# An antibody Fv against ribosomal protein bS18, swap by swap

The starting design was an antibody Fv that used both chains to sit against small ribosomal subunit protein bS18 from Petrotoga mobilis, mainly around the end of a helix and the C-terminal tail beyond it. All structures and binding effects described here were predicted by computation, not measured in a lab.

Target sequence: MAYVKKERKRIKKCKLCRDNVEYIDYKDVRKLKEFMNDKGKILPKRINGNCAKHQRMVRTAIQRARKMMLVPYVNE

Starting design: VH: QITLKESGPTLVKPTQTLTLTCTFSGFSLDTDYIGLSWIRQPPGKALEWLASILLDDLKKYNPSLKSRLTVTKDTSKNQVVLTMTNMDPVDTATYYCARLTKSRFDYWGQGTLVTVSS VL: DIQMTQSPSSLSTSVGDRVTITCRASQDELIRVAWYQQKPGKAPKLLIYDDSKLESGVASRFSGSGSGTDFTFTISSLQPEDVATYFCQQFFYGLSTFGQGTKLEIK

This is the structural model for those sequences.
Amino acid sequence: MAYVKKERKRIKKCKLCRDNVEYIDYKDVRKLKEFMNDKGKILPKRINGNCAKHQRMVRTAIQRARKMMLVPYVNE
Amino acid sequence: QITLKESGPTLVKPTQTLTLTCTFSGFSLDTDYIGLSWIRQPPGKALEWLASILLDDLKKYNPSLKSRLTVTKDTSKNQVVLTMTNMDPVDTATYYCARLTKSRFDYWGQGTLVTVSS
Amino acid sequence: DIQMTQSPSSLSTSVGDRVTITCRASQDELIRVAWYQQKPGKAPKLLIYDDSKLESGVASRFSGSGSGTDFTFTISSLQPEDVATYFCQQFFYGLSTFGQGTKLEIK
């Protein structure tokens, strides 16, 4: 006997998904700082509240900004 | 070996535009974490950063002088050019170019003294 | 704009003495601090970067420390060749400022 159990998928709290963000500008330092701690490290996905896709976009943007000397670099 | 050398006029009249050229060798401005900066020093006074040219032709200027400064590069000649408009006797200084590495100036030119007087 | 207030403006002391120079940032931001030595008629020479890292080829008697707004440069045992003017420099988001300088002399 089989019954269909529909489990409602939890709505992700990724603000970037909600705002339909498709691009993160590495020159927008003020916005990038929202995803960094006081030591210039990228905040973890769970703390940022980002989905995996947007966390990768944030990381790419911040790493590019570091190479351009727009945000602090870190030794890791 | 890494070298930088400033060239340009040593005497400029008030109101004229100063144009200085930095010729560098031993590194590329297409390198991550690398830029080229202009810094000046009035005789007997403190160092003052003027401008930097960074990767992707990104430019940064001293906010107090931004309206007077332009920095450009010619990668085919390994040169960076500083232009400073409306020169005044208070702008008399030794002008240096320096390599910016991450957050520091690790290589400097010898500097060129620019005197602004009638 | 982050200003760097360097003190003292001048210092006269004896060979072998410990020398301490300080720089204070006007804002508590994530800055990186470097220290430079400048002898008369010469370009500045980088000694310390990233607050406390010794530049290659620089004598180990030079050191730097600090964080936040307060940064310190130290010469553990002053040598005659250390007579020079010293500058701190901060870097913040592509912008730099220098301290006013400290002229170091030997009695």

Numbering is sequential along each chain, with no antibody scheme. Binder residues carry a VH or VL label, and unlabelled residues belong to the target.

At the helix, VH D32 formed a salt bridge with K67, while VH Y33 lay against R66 and K67 and made a backbone hydrogen bond to K67. VH L55, VH D56 and VH L58 gathered around M68. The next target residue, M69, met VH L54, VH L100 and VL F91. Further along the tail, VL L30 touched P72, and Y73 contacted VH K102, VL R32 and VL D50.

Each step below ranks a variant against the parent, meaning the best design up to that point.

## The edges of the site and the tail at Y73

Step 1 was VH D56→I + VL Y93→K. The aspartate had hydrogen-bonded to Y26 and touched M68, and the tyrosine had rested on V29, K33, V71 and P72. The pair came out behind in the prediction and was dropped. No reliable pose emerged, so the lost hydrogen bond and the new positive charge near K33 are only possible explanations.

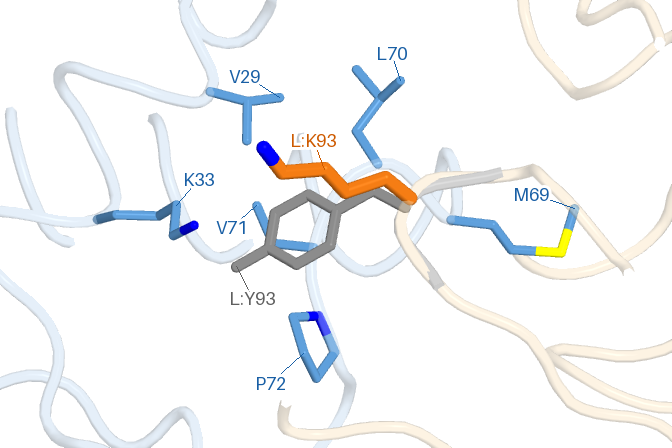
VL Y93→K is overlaid on the parent's pose near V29, K33, V71 and P72, with the old side chain gray, the new one orange and target residues blue. These views use one predicted model apiece and draw its polar contacts as dashes; a bond that most other predictions lack is treated as absent in the text.

Step 2, VL R32→F, replaced an arginine that lay against Y73 and hydrogen-bonded to its backbone. The modelled interaction got weaker, so the arginine stayed. The variant's placement was uncertain, but a phenyl ring cannot donate that hydrogen bond, which probably mattered.

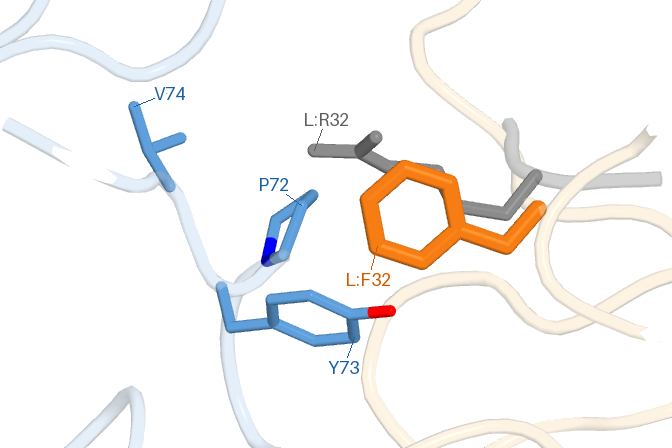
VL R32→F is shown beside P72, Y73 and V74.

Step 3 was VH S103→L in CDR-H3, where the serine had only grazed Y73. This variant came out far ahead in the prediction and became the parent. The leucine reached M69, P72 and Y73, suggesting that it filled a hydrophobic space too large for serine. Elsewhere, VH R104 gained a hydrogen bond to Y73 and VL E29 a salt bridge with K33. VH D56 lost its bond to Y26, VL R32 its packing against Y73, and VL F91 its contact with M69.

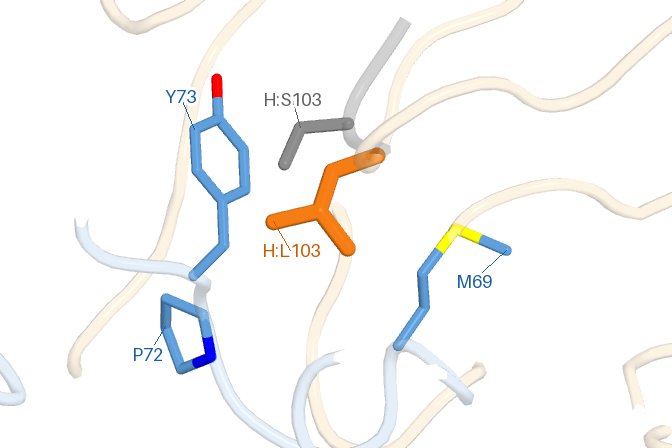
VH S103→L is shown with M69, P72 and Y73.

## The VH surface around M69

Step 4, VH G35→L, changed a CDR-H1 glycine in marginal contact with M69. It was predicted to be very harmful and was discarded. There was no dependable structure to inspect. Since glycine has no side chain, leucine may simply have had no room here.

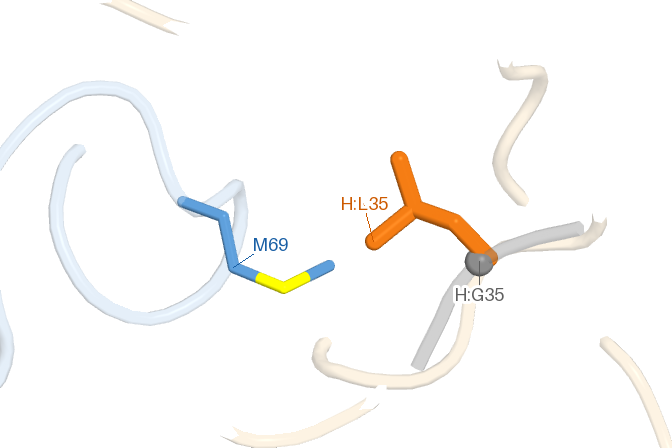
VH G35→L is laid onto the parent's pose next to M69.

In step 5, VH L103→K replaced the leucine lying against M69, P72 and Y73. The swap was expected to reduce affinity sharply, and leucine was retained. The complex could not be modelled with confidence, but burying a charge among those largely nonpolar side chains would plausibly be costly.

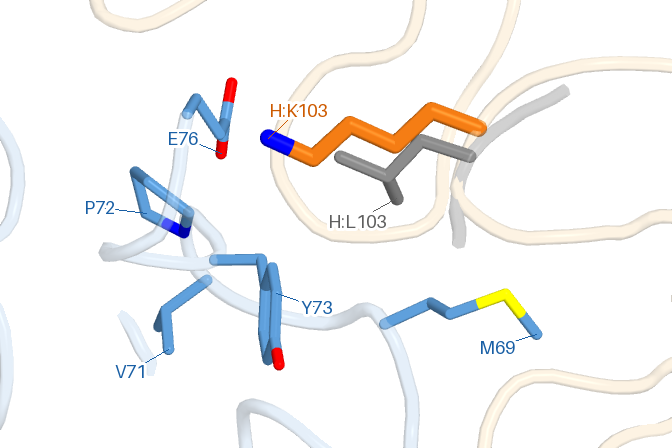
VH L103→K is shown among M69, V71, P72, Y73 and E76.

Step 6 combined VH Y33→W + VH I34→W. In this parent the tyrosine touched R66, K67 and Y73 and kept its backbone bond to K67, while the isoleucine hardly reached M69. The variant fell far behind in the prediction and was set aside. Its pose was unresolved. Adjacent tryptophans may have crowded CDR-H1, though neither can be blamed individually.

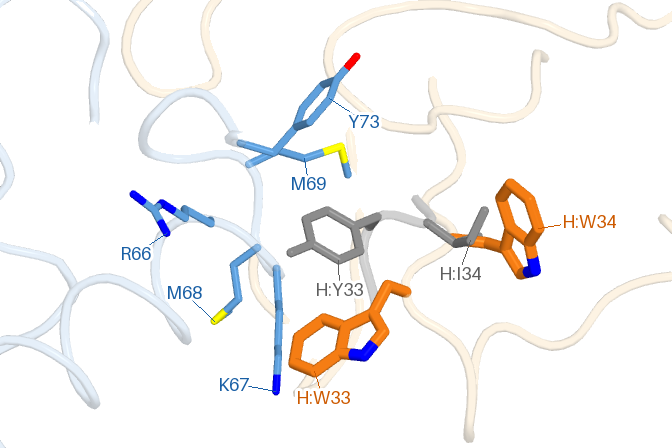
VH Y33→W + VH I34→W is overlaid on the parent's pose by R66, K67, M68, M69 and Y73.

## The stretch from M68 to L70

Step 7 was VH L55→P + VL Y93→G. The leucine had contacted M68. The tyrosine by then lay against V29 and L70 and hydrogen-bonded to the backbone of K27. The modelled interaction got stronger, and both swaps were carried forward.

The proline touched M68 and M69, and the glycine made a backbone-to-backbone hydrogen bond with L70. VL F92 picked up V29, and VL L30 traded K39 for M36, while the VH D32 salt bridge and the VH R104 bond to Y73 disappeared. Proline may have stiffened CDR-H2, or CDR-L3 may have settled more closely on L70, but the effects cannot be separated.

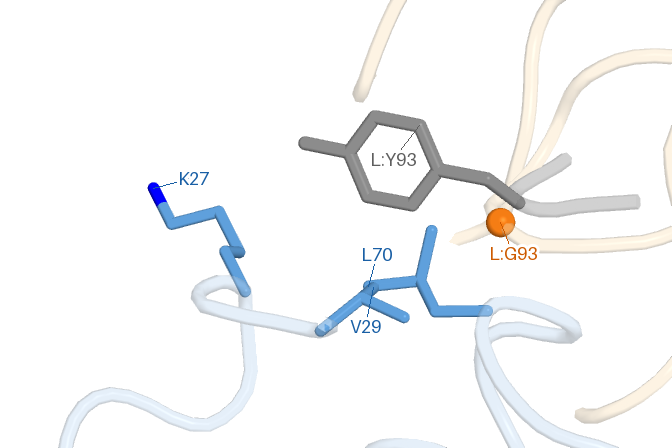
VL Y93→G is shown with K27, V29 and L70.

Step 8, VH T101→F, altered a CDR-H3 threonine that only brushed M69. It was predicted to be helpful and joined the parent. The phenylalanine made equally scant contact, so the interface contacts do not explain the gain. The ring may have supported the loop from within the Fv.

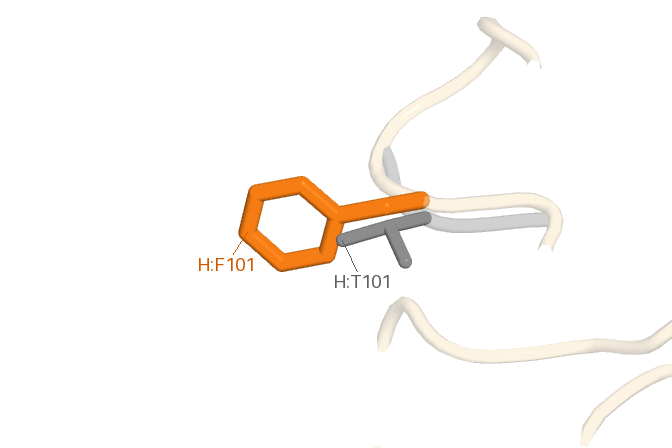
VH T101→F is shown with no target residue close enough to draw.

## Along K39 and the tail

Step 9 paired VH G35→I + VL R32→K. The glycine still sat at the fringe of M69. The arginine now hydrogen-bonded to the backbones of K39 and Y73 and lay against P72 and N75. A large drop in affinity was predicted, and neither swap was kept. No trustworthy pose was obtained. Isoleucine could have caused crowding, and lysine lacks the broad guanidinium group that lets arginine bridge separate stretches of backbone.

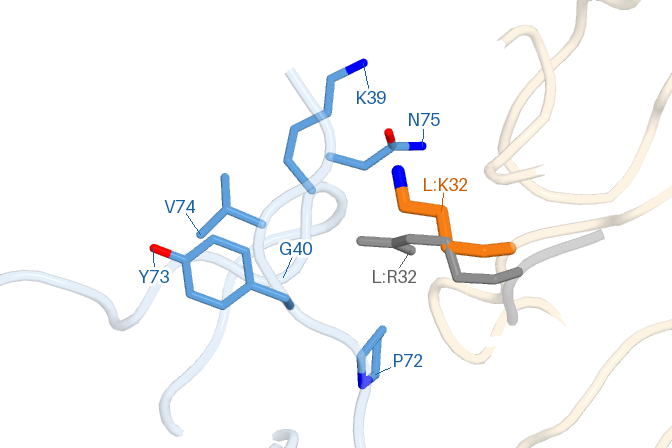
VL R32→K is laid onto the parent's pose near K39, P72, Y73 and N75.

Step 10 applied VL R32→F to the current parent, replacing that same bridge between K39 and Y73. The modelled interaction got much weaker, so the parent stood. The ring touched K39 and P72 but made neither backbone bond, and VL D51 lost a hydrogen bond to N75. New Y73 contacts from VH Y33 and VH K102 did not compensate. Arginine's wider role in this parent may explain why the penalty exceeded that in step 2.

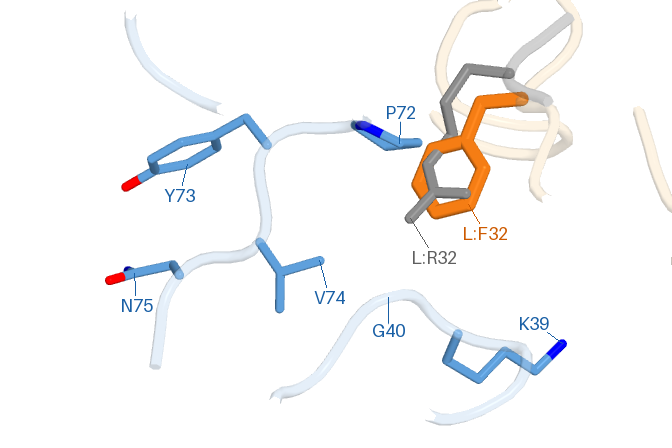
VL R32→F is shown with K39, G40 and the stretch from P72 to N75.

## CDR-H3 and the neighbouring VL loops

Step 11 was VH F101→Y + VL G93→N. The phenylalanine had minimal contact with M69, and the glycine held the backbone bond to L70. Together the swaps were predicted to be harmless but no help, leaving the parent unchanged. The tyrosine stayed at the margin of M69, while the asparagine kept the L70 bond and added contact with V29. That backbone bond apparently did not require glycine.

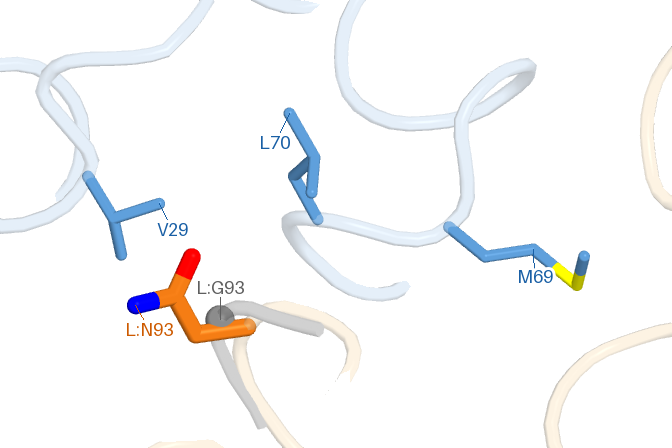
VL G93→N is shown near V29, M69 and L70.

In step 12, VH K102→L changed a lysine that by then only skimmed M69. The variant came out behind in the prediction and was not kept. Both the leucine and VH Y33 gained contact with Y73, but VL R32 lost its bond to the Y73 backbone and its contact with N75, and VL L30 lost K33. The added hydrophobic contact seems to have cost more useful interactions on VL.

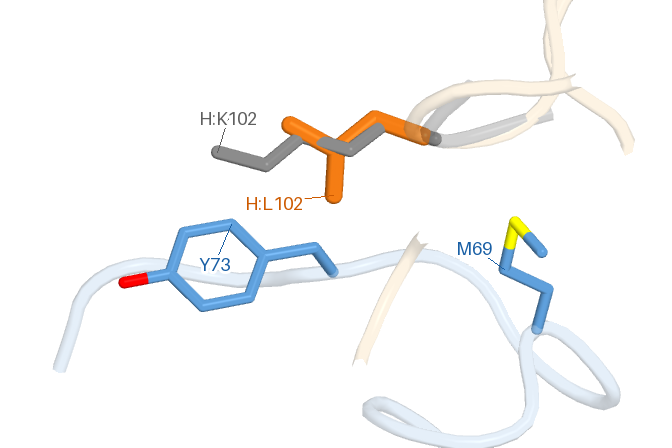
VH K102→L is shown with M69 and Y73.

Step 13, VL D50→L, replaced a CDR-L2 aspartate that had a backbone hydrogen bond with N75. This was expected to reduce affinity, and the aspartate remained. The leucine preserved the bond and reached Y73, while VL L30 lost contact with K33. Those changes explain little, though a bulky nonpolar group may have suited this polar corner poorly.

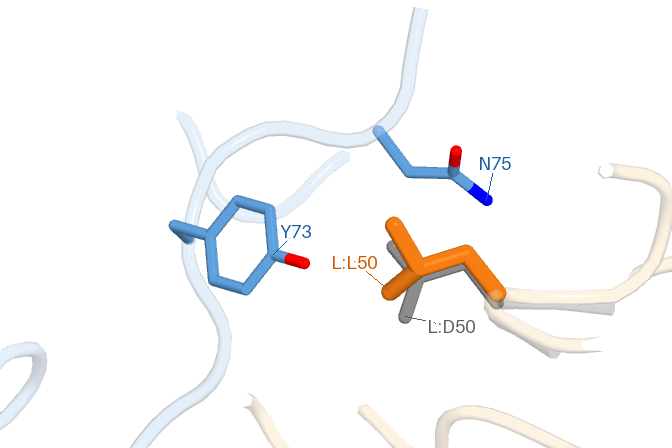
VL D50→L is shown beside Y73 and N75.

## The helix bearing V29 and K33

Step 14 was VL E29→D, shortening a CDR-L1 glutamate that formed a salt bridge with K33. The prediction was essentially unchanged, and the parent kept glutamate. Aspartate made the same salt bridge, so side-chain length appeared to matter little with the charge preserved.

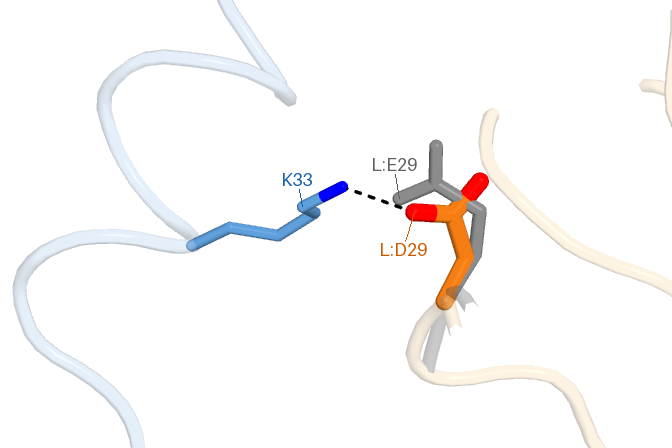
VL E29→D is shown with K33.

Step 15, VL G93→D, changed the glycine bonded to the L70 backbone. It came out about level in the prediction and was not adopted. The aspartate kept that bond and touched V29, and VH K102, VH L103 and VH R104 all gained interactions with Y73. As with asparagine, the main chain seemed to do the work, and extra contacts brought no clear predicted benefit.

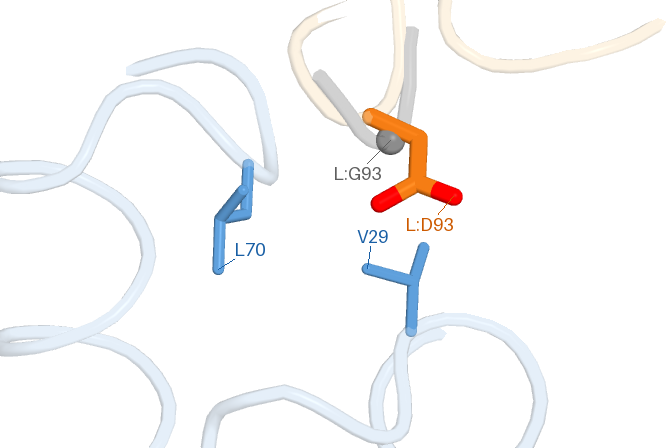
VL G93→D is shown next to V29 and L70.

## Beside M69 and along the VL rim

Step 16 combined VH G35→V + VH F101→W, at positions that each made only glancing contact with M69. The pair was predicted to be strongly harmful and was dropped. Valine now pressed against M69, while tryptophan remained peripheral. VH Y33 gained Y73, but VH L58 lost M68, and both VL R32 and VL D51 lost their hold on N75. A side chain at VH position 35 may have displaced the target, which would fit steps 4 and 9, although tryptophan could have contributed.

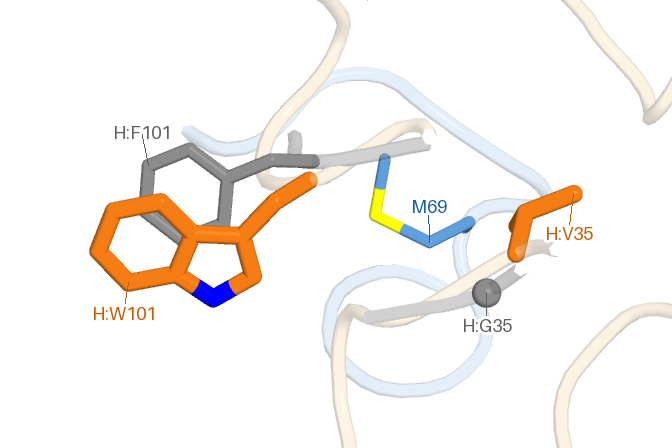
VH G35→V + VH F101→W is shown with M69.

Step 17 was VL D28→Y + VL D50→G. The former aspartate had scarcely reached K33, and the latter had the backbone bond with N75. Predicted binding stayed about the same, so the parent was retained. The tyrosine just grazed D38, and the glycine kept the N75 bond. VH K102, VH L103 and VH R104 gained interactions with Y73, while VL L30 lost M36. Unless the swaps offset each other, the acid at VL position 50 was dispensable, pointing to leucine itself as the problem in step 13.

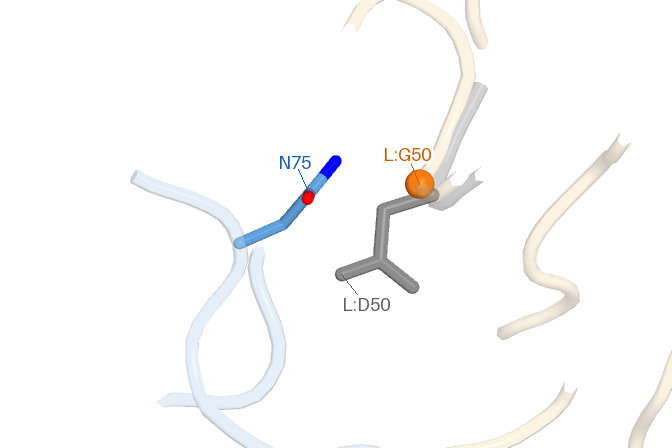
VL D50→G is shown beside N75.

## The whole interface

The top-ranked design was the parent established in step 8, carrying VH L55→P + VH T101→F + VH S103→L + VL Y93→G. It came out far ahead of the start in the prediction, and its interface was modelled with confidence.

Final design: VH: QITLKESGPTLVKPTQTLTLTCTFSGFSLDTDYIGLSWIRQPPGKALEWLASILPDDLKKYNPSLKSRLTVTKDTSKNQVVLTMTNMDPVDTATYYCARLFKLRFDYWGQGTLVTVSS VL: DIQMTQSPSSLSTSVGDRVTITCRASQDELIRVAWYQQKPGKAPKLLIYDDSKLESGVASRFSGSGSGTDFTFTISSLQPEDVATYFCQQFFGGLSTFGQGTKLEIK

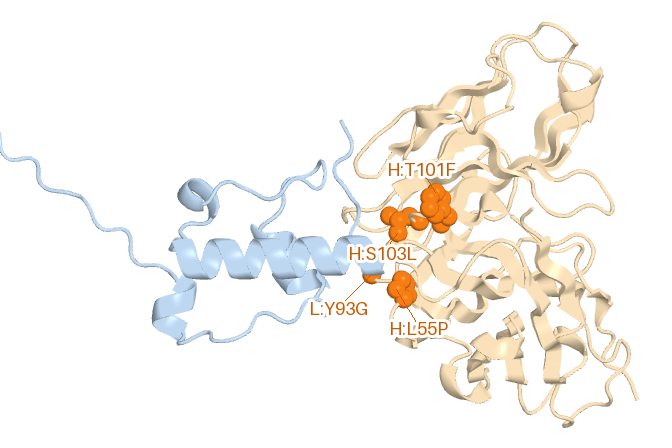
The final complex is shown with the target pale blue, the binder pale orange and side chains that differ from the start as orange spheres.

For this target, the predictions favored a hydrophobic centre over M69 and P72. The clearest case was VH L103, which sat on M69 alongside VH L100 and far outranked both serine and lysine. VH Y33, VH P55 and VH L58 covered the neighbouring R66, K67, M68 and L70, and VH D56 formed a salt bridge with R64. Phenylalanine was preferred to threonine at VH position 101 despite making little direct contact.

Around that centre, the predictions favored hydrogen bonds to the target's backbone, especially from VL R32 to K39 and Y73. VL position 93 bonded to L70 through its main chain and accepted glycine, aspartate or, in a paired swap, asparagine. Either acidic residue at VL position 29 served as a partner for K33.

The changes to avoid, by these predictions, were lysine at VH position 103, loss of the arginine at VL position 32, and leucine at VH position 102 or VL position 50. Paired tryptophans in CDR-H1 also fared badly. VH G35 was best left as glycine: every variant with a side chain there fell far behind, though only leucine was tried alone.